User: What is the target?

Expert: It is an FMN-dependent NADH-azoreductase from Ferrimonas, or possibly one domain of that enzyme.

User: Here is the target sequence: MTNLLLLHSSAREQESQSRSLCRELVASLSQTQSITLTERDLAADPLPHFSGHTLEAFYGEQSSPEIDAADRLSNRLIDELKAADVVVIGAPVYNSALPSTLKSWLDHVMRPRRTFRYHDGGIQGMLSGKRAYLVLACGGSDTGGAELQLRGPLAQMGITDLTVIHANQLDTYLRQQALARIRTRLHSVA

And the starting design, a 66-residue minibinder: MSEFEREVERLFDRLERAVERILAKLRKASSLEEARRIMQELDRVVEEFEREIMEIARKERRRQRQ

Computed backbone of the complex, before any changes:
């Protein structure tokens, strides 16, 4: 049983390339393993911005209804991430970067003593043993900046197994797997 | 080109087209449930081509024994 967290971040709910590609990828993974799916749509149900209340919830000692709400929100998002064996992140590239809604999610989950910790004068990620997929929908522009904006934070949290799939590569991968299966069968009948 | 080689080439041409059609459907799926059904269709199509390659090989073995 594989727990999979799927994050959508496309501002377009219909006819979204990144949403469609994520469905393709999850369907493909489901053919080789039993999946329990948790979906979070960061565009349809946006998170609040990182705020002074969030900062106080992470680093301070004060309490208020607003700080407690920020604390509960962050802990809920972190619990979803911790429970996942696989994280699939769909992202269009907006303005050479990740969508602001996905950046907000990163801000809420990157938390000391929950997803990373200070150790021996450095930072140690606390989330080992996870695989991540970033599905990038880009109209031909360089996506290196958007990729780095996710890879760095994930690595800081201990998630270093990141596969980046560009919009035009998934169909090629699936086609090659089907053809390889037939080629393998041909060799076996020799 | 031998008859065996021609049969295999034709099979792979048909497979390529069938896979393209199914992946085009997959891109248009509007739900995960629909996408999963289309992936199951792809598996069934590949299984059909696996059976065909076995038959082509059986025919070739008969030709070589004669």
């Amino acid at each position: 049983m594989t727990n999979l967290l799927l994050l959508h971040s496309s501002a377009r709910e219909q006819e979204s390339q990144s949403r469609s590609l994520c469905r393709e990828l999850v369907a493909s993974l489901s053919q080789t393993q039993s999946i329990t799916l948790t979906e979070r749509d960061l565009a349809a149900d946006p998170l609040p911005h990182f705020s002074g209340h969030t900062l106080e919830a992470f680093y301070g000692e004060q309490s208020s209804p607003e700080i407690d709400a920020a604390d509960r929100l962050s802990n809920r998002l972190i619990d979803e991430l911790k429970a996942a064996d696989v994280v699939v992140i769909g992202a269009p590239v907006y303005n050479s970067a990740l969508p602001s809604t996905l950046k907000s999610w990163l801000d809420h989950v990157m938390r000391p003593r929950r997803t990373f910790r200070y150790h021996d004068g450095g930072i140690q990620g606390m989330l080992s043993g996870k695989r991540a997929y970033l599905v990038l929908a880009c109209g031909g522009s360089d996506t290196g900046g958007a990729e780095l904006q996710l890879r760095g934070p994930l690595a800081q949290m201990g998630i270093t197994d990141l596969t980046v799939i560009h919009a035009n590569q998934l169909d090629t991968y699936l086609r090659q797997q089907a053809l390889a299966r037939i080629r393998t069968r041909l060799h076996s009948v020799a | 080109m031998s008859e065996f080689e021609r049969e295999v080439e034709r099979l792979f041409d048909r497979l390529e087209r069938a896979v393209e059609r199914i992946l085009a459907k997959l891109r248009k799926a509007s739900s995960l449930e629909e996408a999963r059904r289309i992936m199951q269709e792809l598996d069934r199509v590949v299984e059909e081509f696996e059976r065909e390659i076995m038959e082509i090989a059986r025919k070739e073995r008969r030709r070589q024994r004669q």

Where is the site?

Expert: It lies mainly on two helical stretches of the target, Arg23 to Gln31 and Asp171 to Val189. All structures and binding effects here are computed, not measured in a laboratory.

User: The first trial substitutes the binder's phenylalanine 4 to leucine and aspartate 43 to glutamine. Briefly, what happens to binding?

Expert: Predicted binding weakens. Neither the variant nor the starting design docks with confidence, so contacts cannot explain the loss. The start remains the working design.

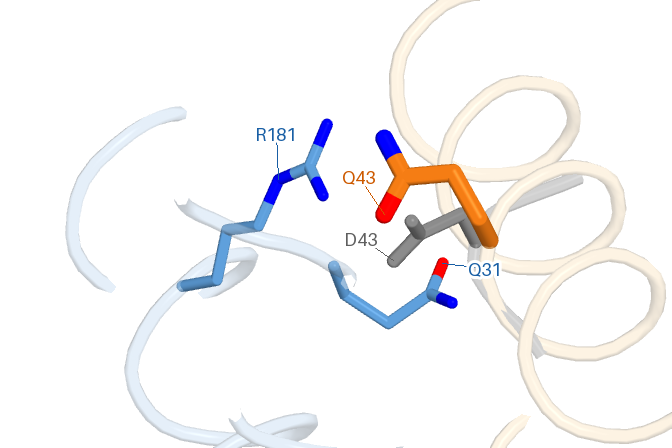
Aspartate 43 to glutamine with target Gln31 and Arg181, showing the old side chain in gray, the new in orange and target residues in blue. The close-ups each come from a single predicted structure, whose polar contacts are dashed; the description keeps to bonds found in a majority of the models.

User: If the working design acquires valine 46 to leucine and phenylalanine 49 to tyrosine, which way does binding move?

Expert: Sharply upward, by prediction, and a well-defined complex appears. On the binder's second helix, Leu46 rests against target Ala178, Arg181 and Ile182, while Tyr49 also meets Ile182. Leucine's longer reach may help cover this largely nonpolar patch, though the trial cannot separate the two substitutions. Both enter the working design.

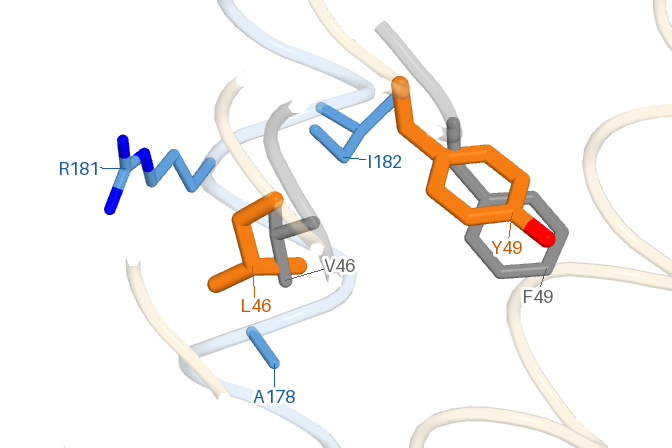
Valine 46 to leucine and phenylalanine 49 to tyrosine, with target Ala178, Arg181 and Ile182.

User: Is a variant with valine 8 to isoleucine and leucine 26 to glutamate worse at binding than the working design?

Expert: Yes, it is predicted to be far worse. On the binder's first helix, Val8 touches target Leu186 and Leu26 touches target Glu24, but the variant has no reliable placement. Glutamate could repel Glu24, or isoleucine could crowd Leu186. Neither is kept.

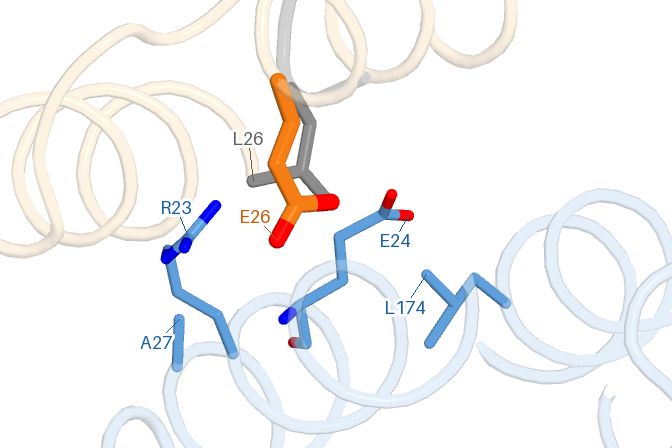
Leucine 26 to glutamate, with target Arg23, Glu24, Ala27 and Leu174.

User: Briefly, leucine 46 to lysine and binding?

Expert: Modelled binding falls steeply, so leucine stays. Its contacts with target Ala178, Arg181 and Ile182 give way to an uncertain complex. Lysine probably suffers from bringing a positive charge onto a nonpolar patch beside an arginine.

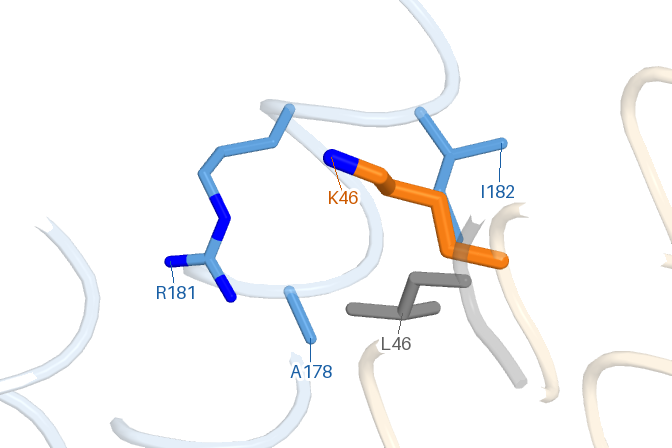
Leucine 46 to lysine, with target Ala178, Arg181 and Ile182.

User: Suppose the working design takes glutamate 16 to glutamine and leucine 32 to phenylalanine. Where does binding go?

Expert: Far downward in the prediction, and both are discarded. Binder Glu16 lies against target Leu179, and Leu32, early in the second helix, sits on target Arg23, Val26 and Ala27. The variant docks unconvincingly. The ring may fit poorly, but the lost charge could equally be responsible.

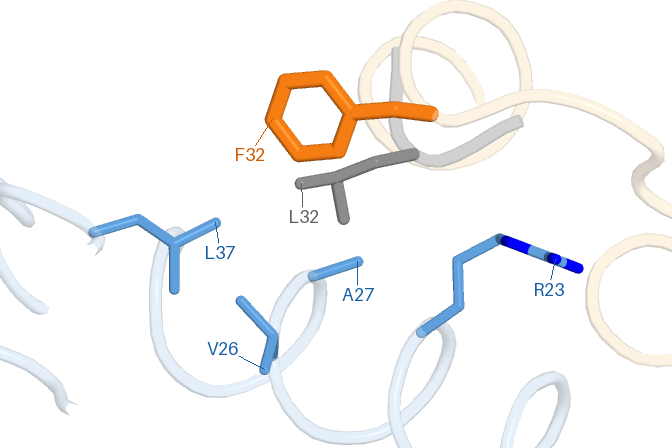
Leucine 32 to phenylalanine, with target Arg23, Val26, Ala27 and Leu37.

User: Does leucine 11 to glutamate bind worse than the working design?

Expert: Yes, much worse as computed, with no dependable docking, so it is dropped. Leu11 only grazes target Ile182, which explains little. It may instead support the packing between the binder's helices, where a buried charge would be costly.

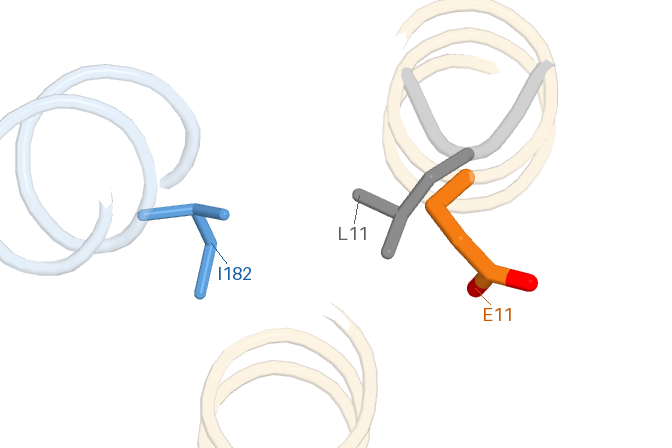
Leucine 11 to glutamate, with target Ile182.

User: In brief, what do leucine 32 to alanine and glutamate 47 to aspartate do?

Expert: They impair predicted binding and are not kept. Ala32 merely brushes target Arg23 and Leu37, giving up leucine's packing on Arg23, Val26 and Ala27. Asp47 forms a salt bridge with target Arg181, which Glu47 hardly reaches. Binder Arg36 and Met54 also gain contacts with target Ser30 and Arg185, respectively. The lost leucine packing may outweigh these gains, though neither substitution is tested alone.

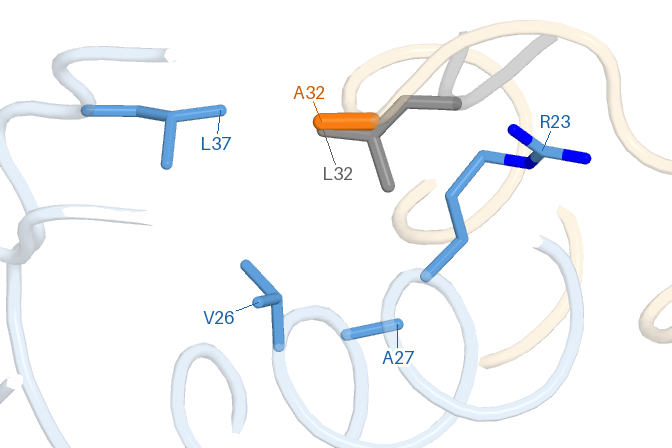
Leucine 32 to alanine, with target Arg23, Val26, Ala27 and Leu37.

User: If the working design gains glutamate 16 to leucine, which direction does binding take?

Expert: Steeply downward, the prediction says, so glutamate stays. Leucine might seem a natural partner for target Leu179, which Glu16 touches, yet the docking becomes uncertain. That contact does not explain the result, although the negative charge may suit this arginine-rich target helix.

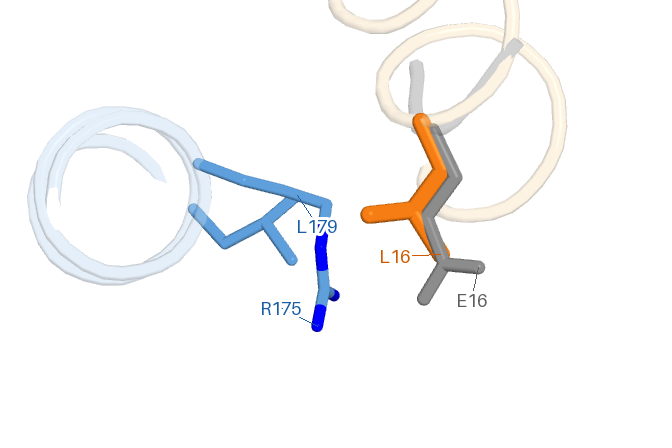
Glutamate 16 to leucine, with target Arg175 and Leu179.

User: Is the leucine 32 to aspartate variant a worse binder?

Expert: Yes, it is expected to be far worse, lacks a settled position and is set aside. Short, charged aspartate presumably cannot replace leucine against target Val26 and Ala27, even with Arg23 nearby. Together with the phenylalanine and alanine variants, this suggests a need for a medium-sized nonpolar side chain.

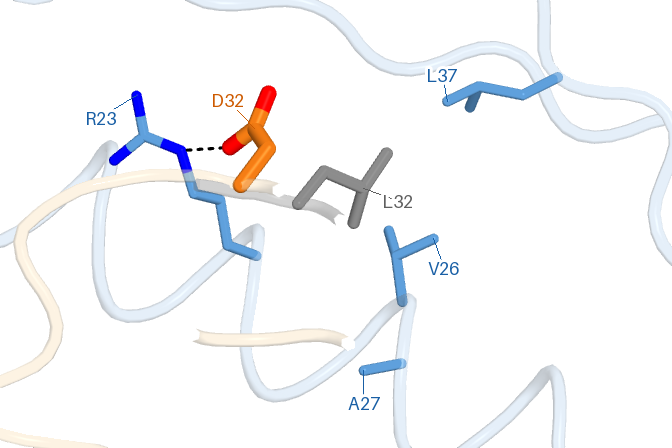
Leucine 32 to aspartate, with target Arg23, Val26, Ala27 and Leu37.

User: Briefly, isoleucine 53 to tryptophan?

Expert: It badly impairs modelled binding, so isoleucine stays. On the second helix, Ile53 nestles against target Ile182, Arg185 and Leu186, whereas the variant finds no clear placement. The double ring is probably the wrong size and shape for that space.

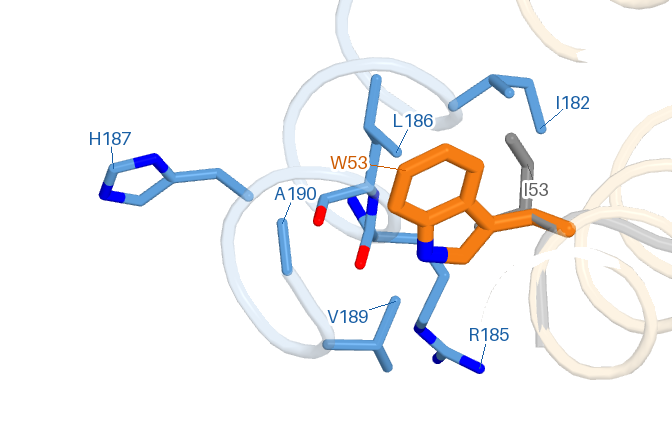
Isoleucine 53 to tryptophan, with target Ile182, Arg185, Leu186 and Val189.

User: With tyrosine 49 to histidine and glutamate 50 to glutamine, where would binding move?

Expert: A long way down, by prediction, and neither is retained. Tyr49 covers target Ile182, and Glu50 both lies against and forms salt bridges with target Arg181 and Arg185. The variant's interface is unresolved. Histidine offers less nonpolar surface and glutamine has no charge, so either could contribute.

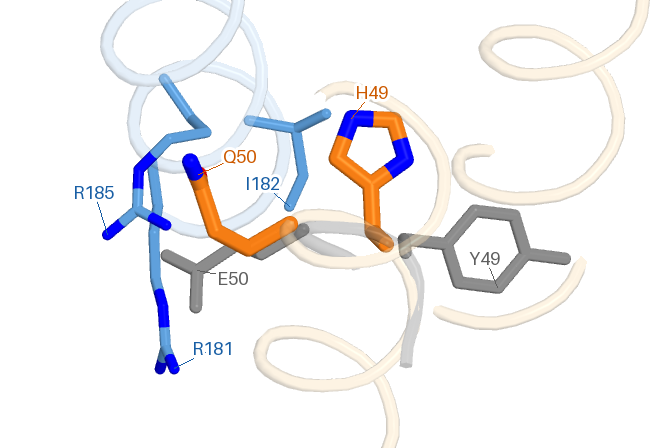
Tyrosine 49 to histidine and glutamate 50 to glutamine, with target Arg181, Ile182 and Arg185.

User: Is methionine 39 to alanine worse than the working design?

Expert: No, it is predicted to bind better and is carried forward. Met39, on the second helix, contacts target Ala27, Ser28 and Gln31. Ala39 keeps Ala27 and Gln31 and adds a backbone hydrogen bond to Gln31, while binder Glu16 now meets target Arg175. A small side chain may let the helices settle closer.

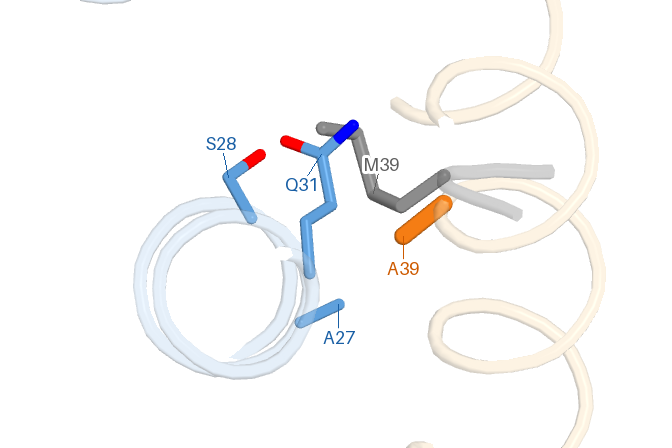
Methionine 39 to alanine, with target Ala27, Ser28 and Gln31.

User: In short, leucine 15 to tryptophan and binding?

Expert: Computed binding drops heavily, so leucine stays. Leu15, on the first helix, fits against target Leu179 and Ile182, but with tryptophan no trustworthy complex emerges. Both are hydrophobic, so bulk is the likely problem.

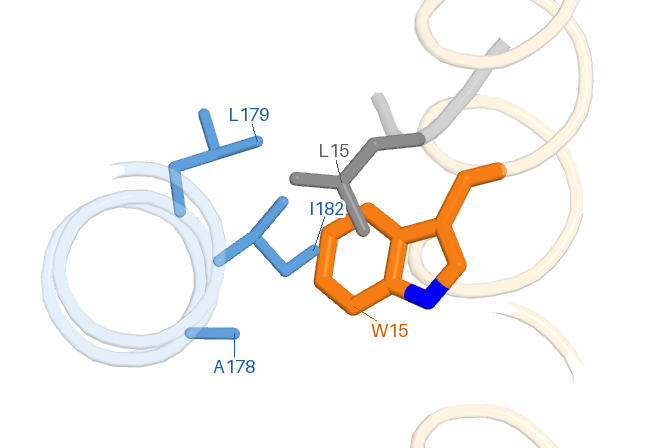
Leucine 15 to tryptophan, with target Ala178, Leu179 and Ile182.

User: If the working design acquires leucine 46 to phenylalanine, which way does binding go?

Expert: Strongly downward in the model, and leucine remains. Its seat on target Ala178, Arg181 and Ile182 is replaced by uncertain docking. Given the valine and lysine designs too, this spot appears to need leucine's shape as well as its nonpolar character.

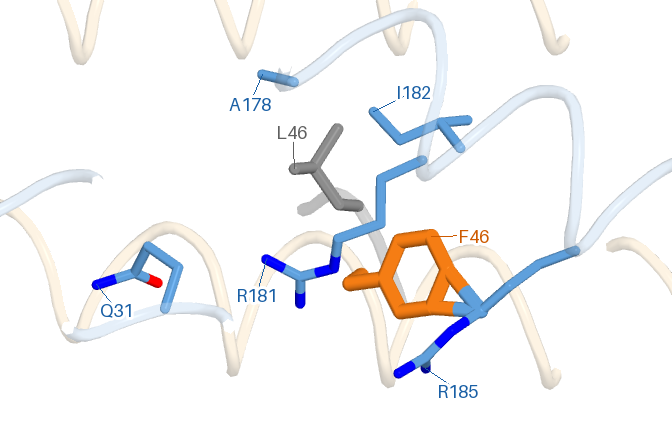
Leucine 46 to phenylalanine, with target Ala178, Arg181 and Ile182.

User: Is a variant with glutamate 16 to tryptophan and isoleucine 53 to valine worse?

Expert: Yes, far worse by prediction, with no firm placement, so both are discarded. Glu16 now has a salt bridge to target Arg175 that tryptophan cannot make. Ile53 touches target Arg185 and Leu186, which the shorter valine may cover less well. Either could account for the loss.

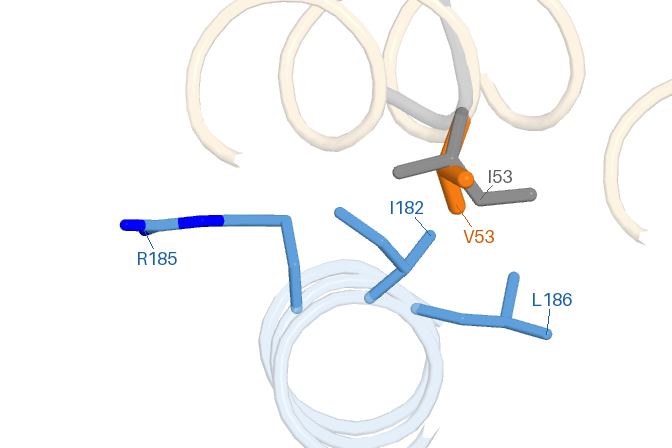
Isoleucine 53 to valine, with target Ile182, Arg185 and Leu186.

User: Briefly, arginine 27 to lysine with aspartate 43 to asparagine?

Expert: They improve predicted binding and join the working design. Arg27 touches target Leu21 and forms salt bridges with Glu24 and Asp171; Lys27 keeps the Asp171 bridge and rests against Glu24. Asn43 still touches target Gln31 but trades aspartate's salt bridge with target Arg181 for a hydrogen bond. Binder Glu16 also loses its hold on target Arg175. These contacts do not explain the gain, and neither substitution can be credited alone.

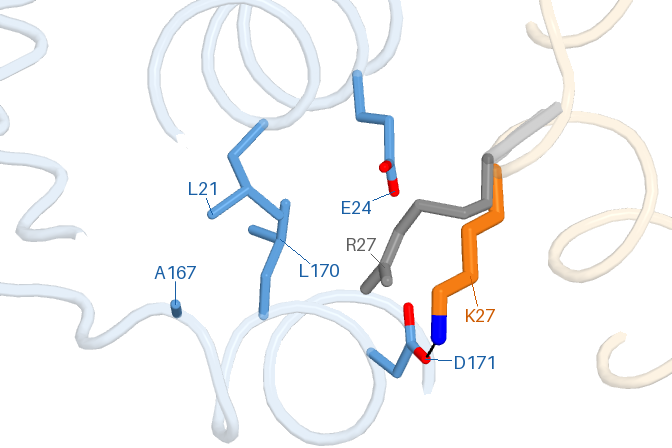
Arginine 27 to lysine, with target Leu21, Glu24 and Asp171.

User: And if the working design takes alanine 39 to leucine, where does binding move?

Expert: Far downward, as modelled, so alanine stays. Ala39 sits on target Ala27, whereas Leu39 only skims target Glu24 and Leu174. Binder Lys27 shifts its packing from target Glu24 to Asp171, and binder Ala29 and Ala35 lose their contacts with target Arg23. As with methionine, extra bulk here seems to hinder a close fit.

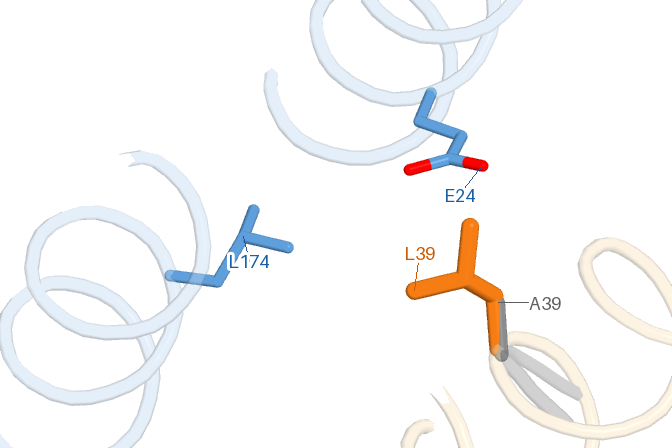
Alanine 39 to leucine, with target Glu24 and Leu174.

User: Which design is best overall?

Expert: The one carrying Lys27, Ala39, Asn43, Leu46 and Tyr49. It is predicted to bind far better than the start, with a confidently modelled interface.

Its sequence is: MSEFEREVERLFDRLERAVERILAKLKKASSLEEARRIAQELNRVLEEYEREIMEIARKERRRQRQ

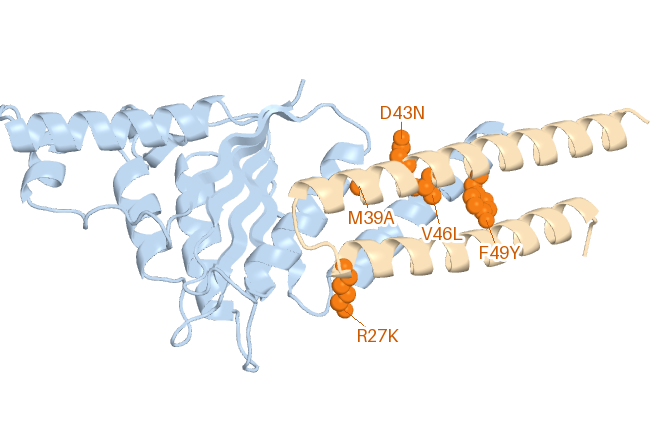
The final complex, with the target pale blue, the binder pale orange and side chains that differ from the start as orange spheres.

User: What does this target want from a binder?

Expert: The predictions favor closely fitted nonpolar side chains along the target helix from Ala178 to Leu186, supplied by binder Leu15, Leu46 and Ile53, with Tyr49 against target Ile182. On the other target helix, they favor binder Leu32 against Arg23 and Val26, and a small residue at binder position 39 facing Ala27.

Polar contacts accompany this packing: binder Glu50 and Asn43 meet target Arg181, and binder Lys27 pairs with target Asp171, though none is tested alone. Glutamate is also favored at binder position 16, for unclear reasons.

The predictions argue against large rings at binder positions 15, 46 and 53, charges in place of Leu11, Leu32 or Leu46, and bulk at position 39.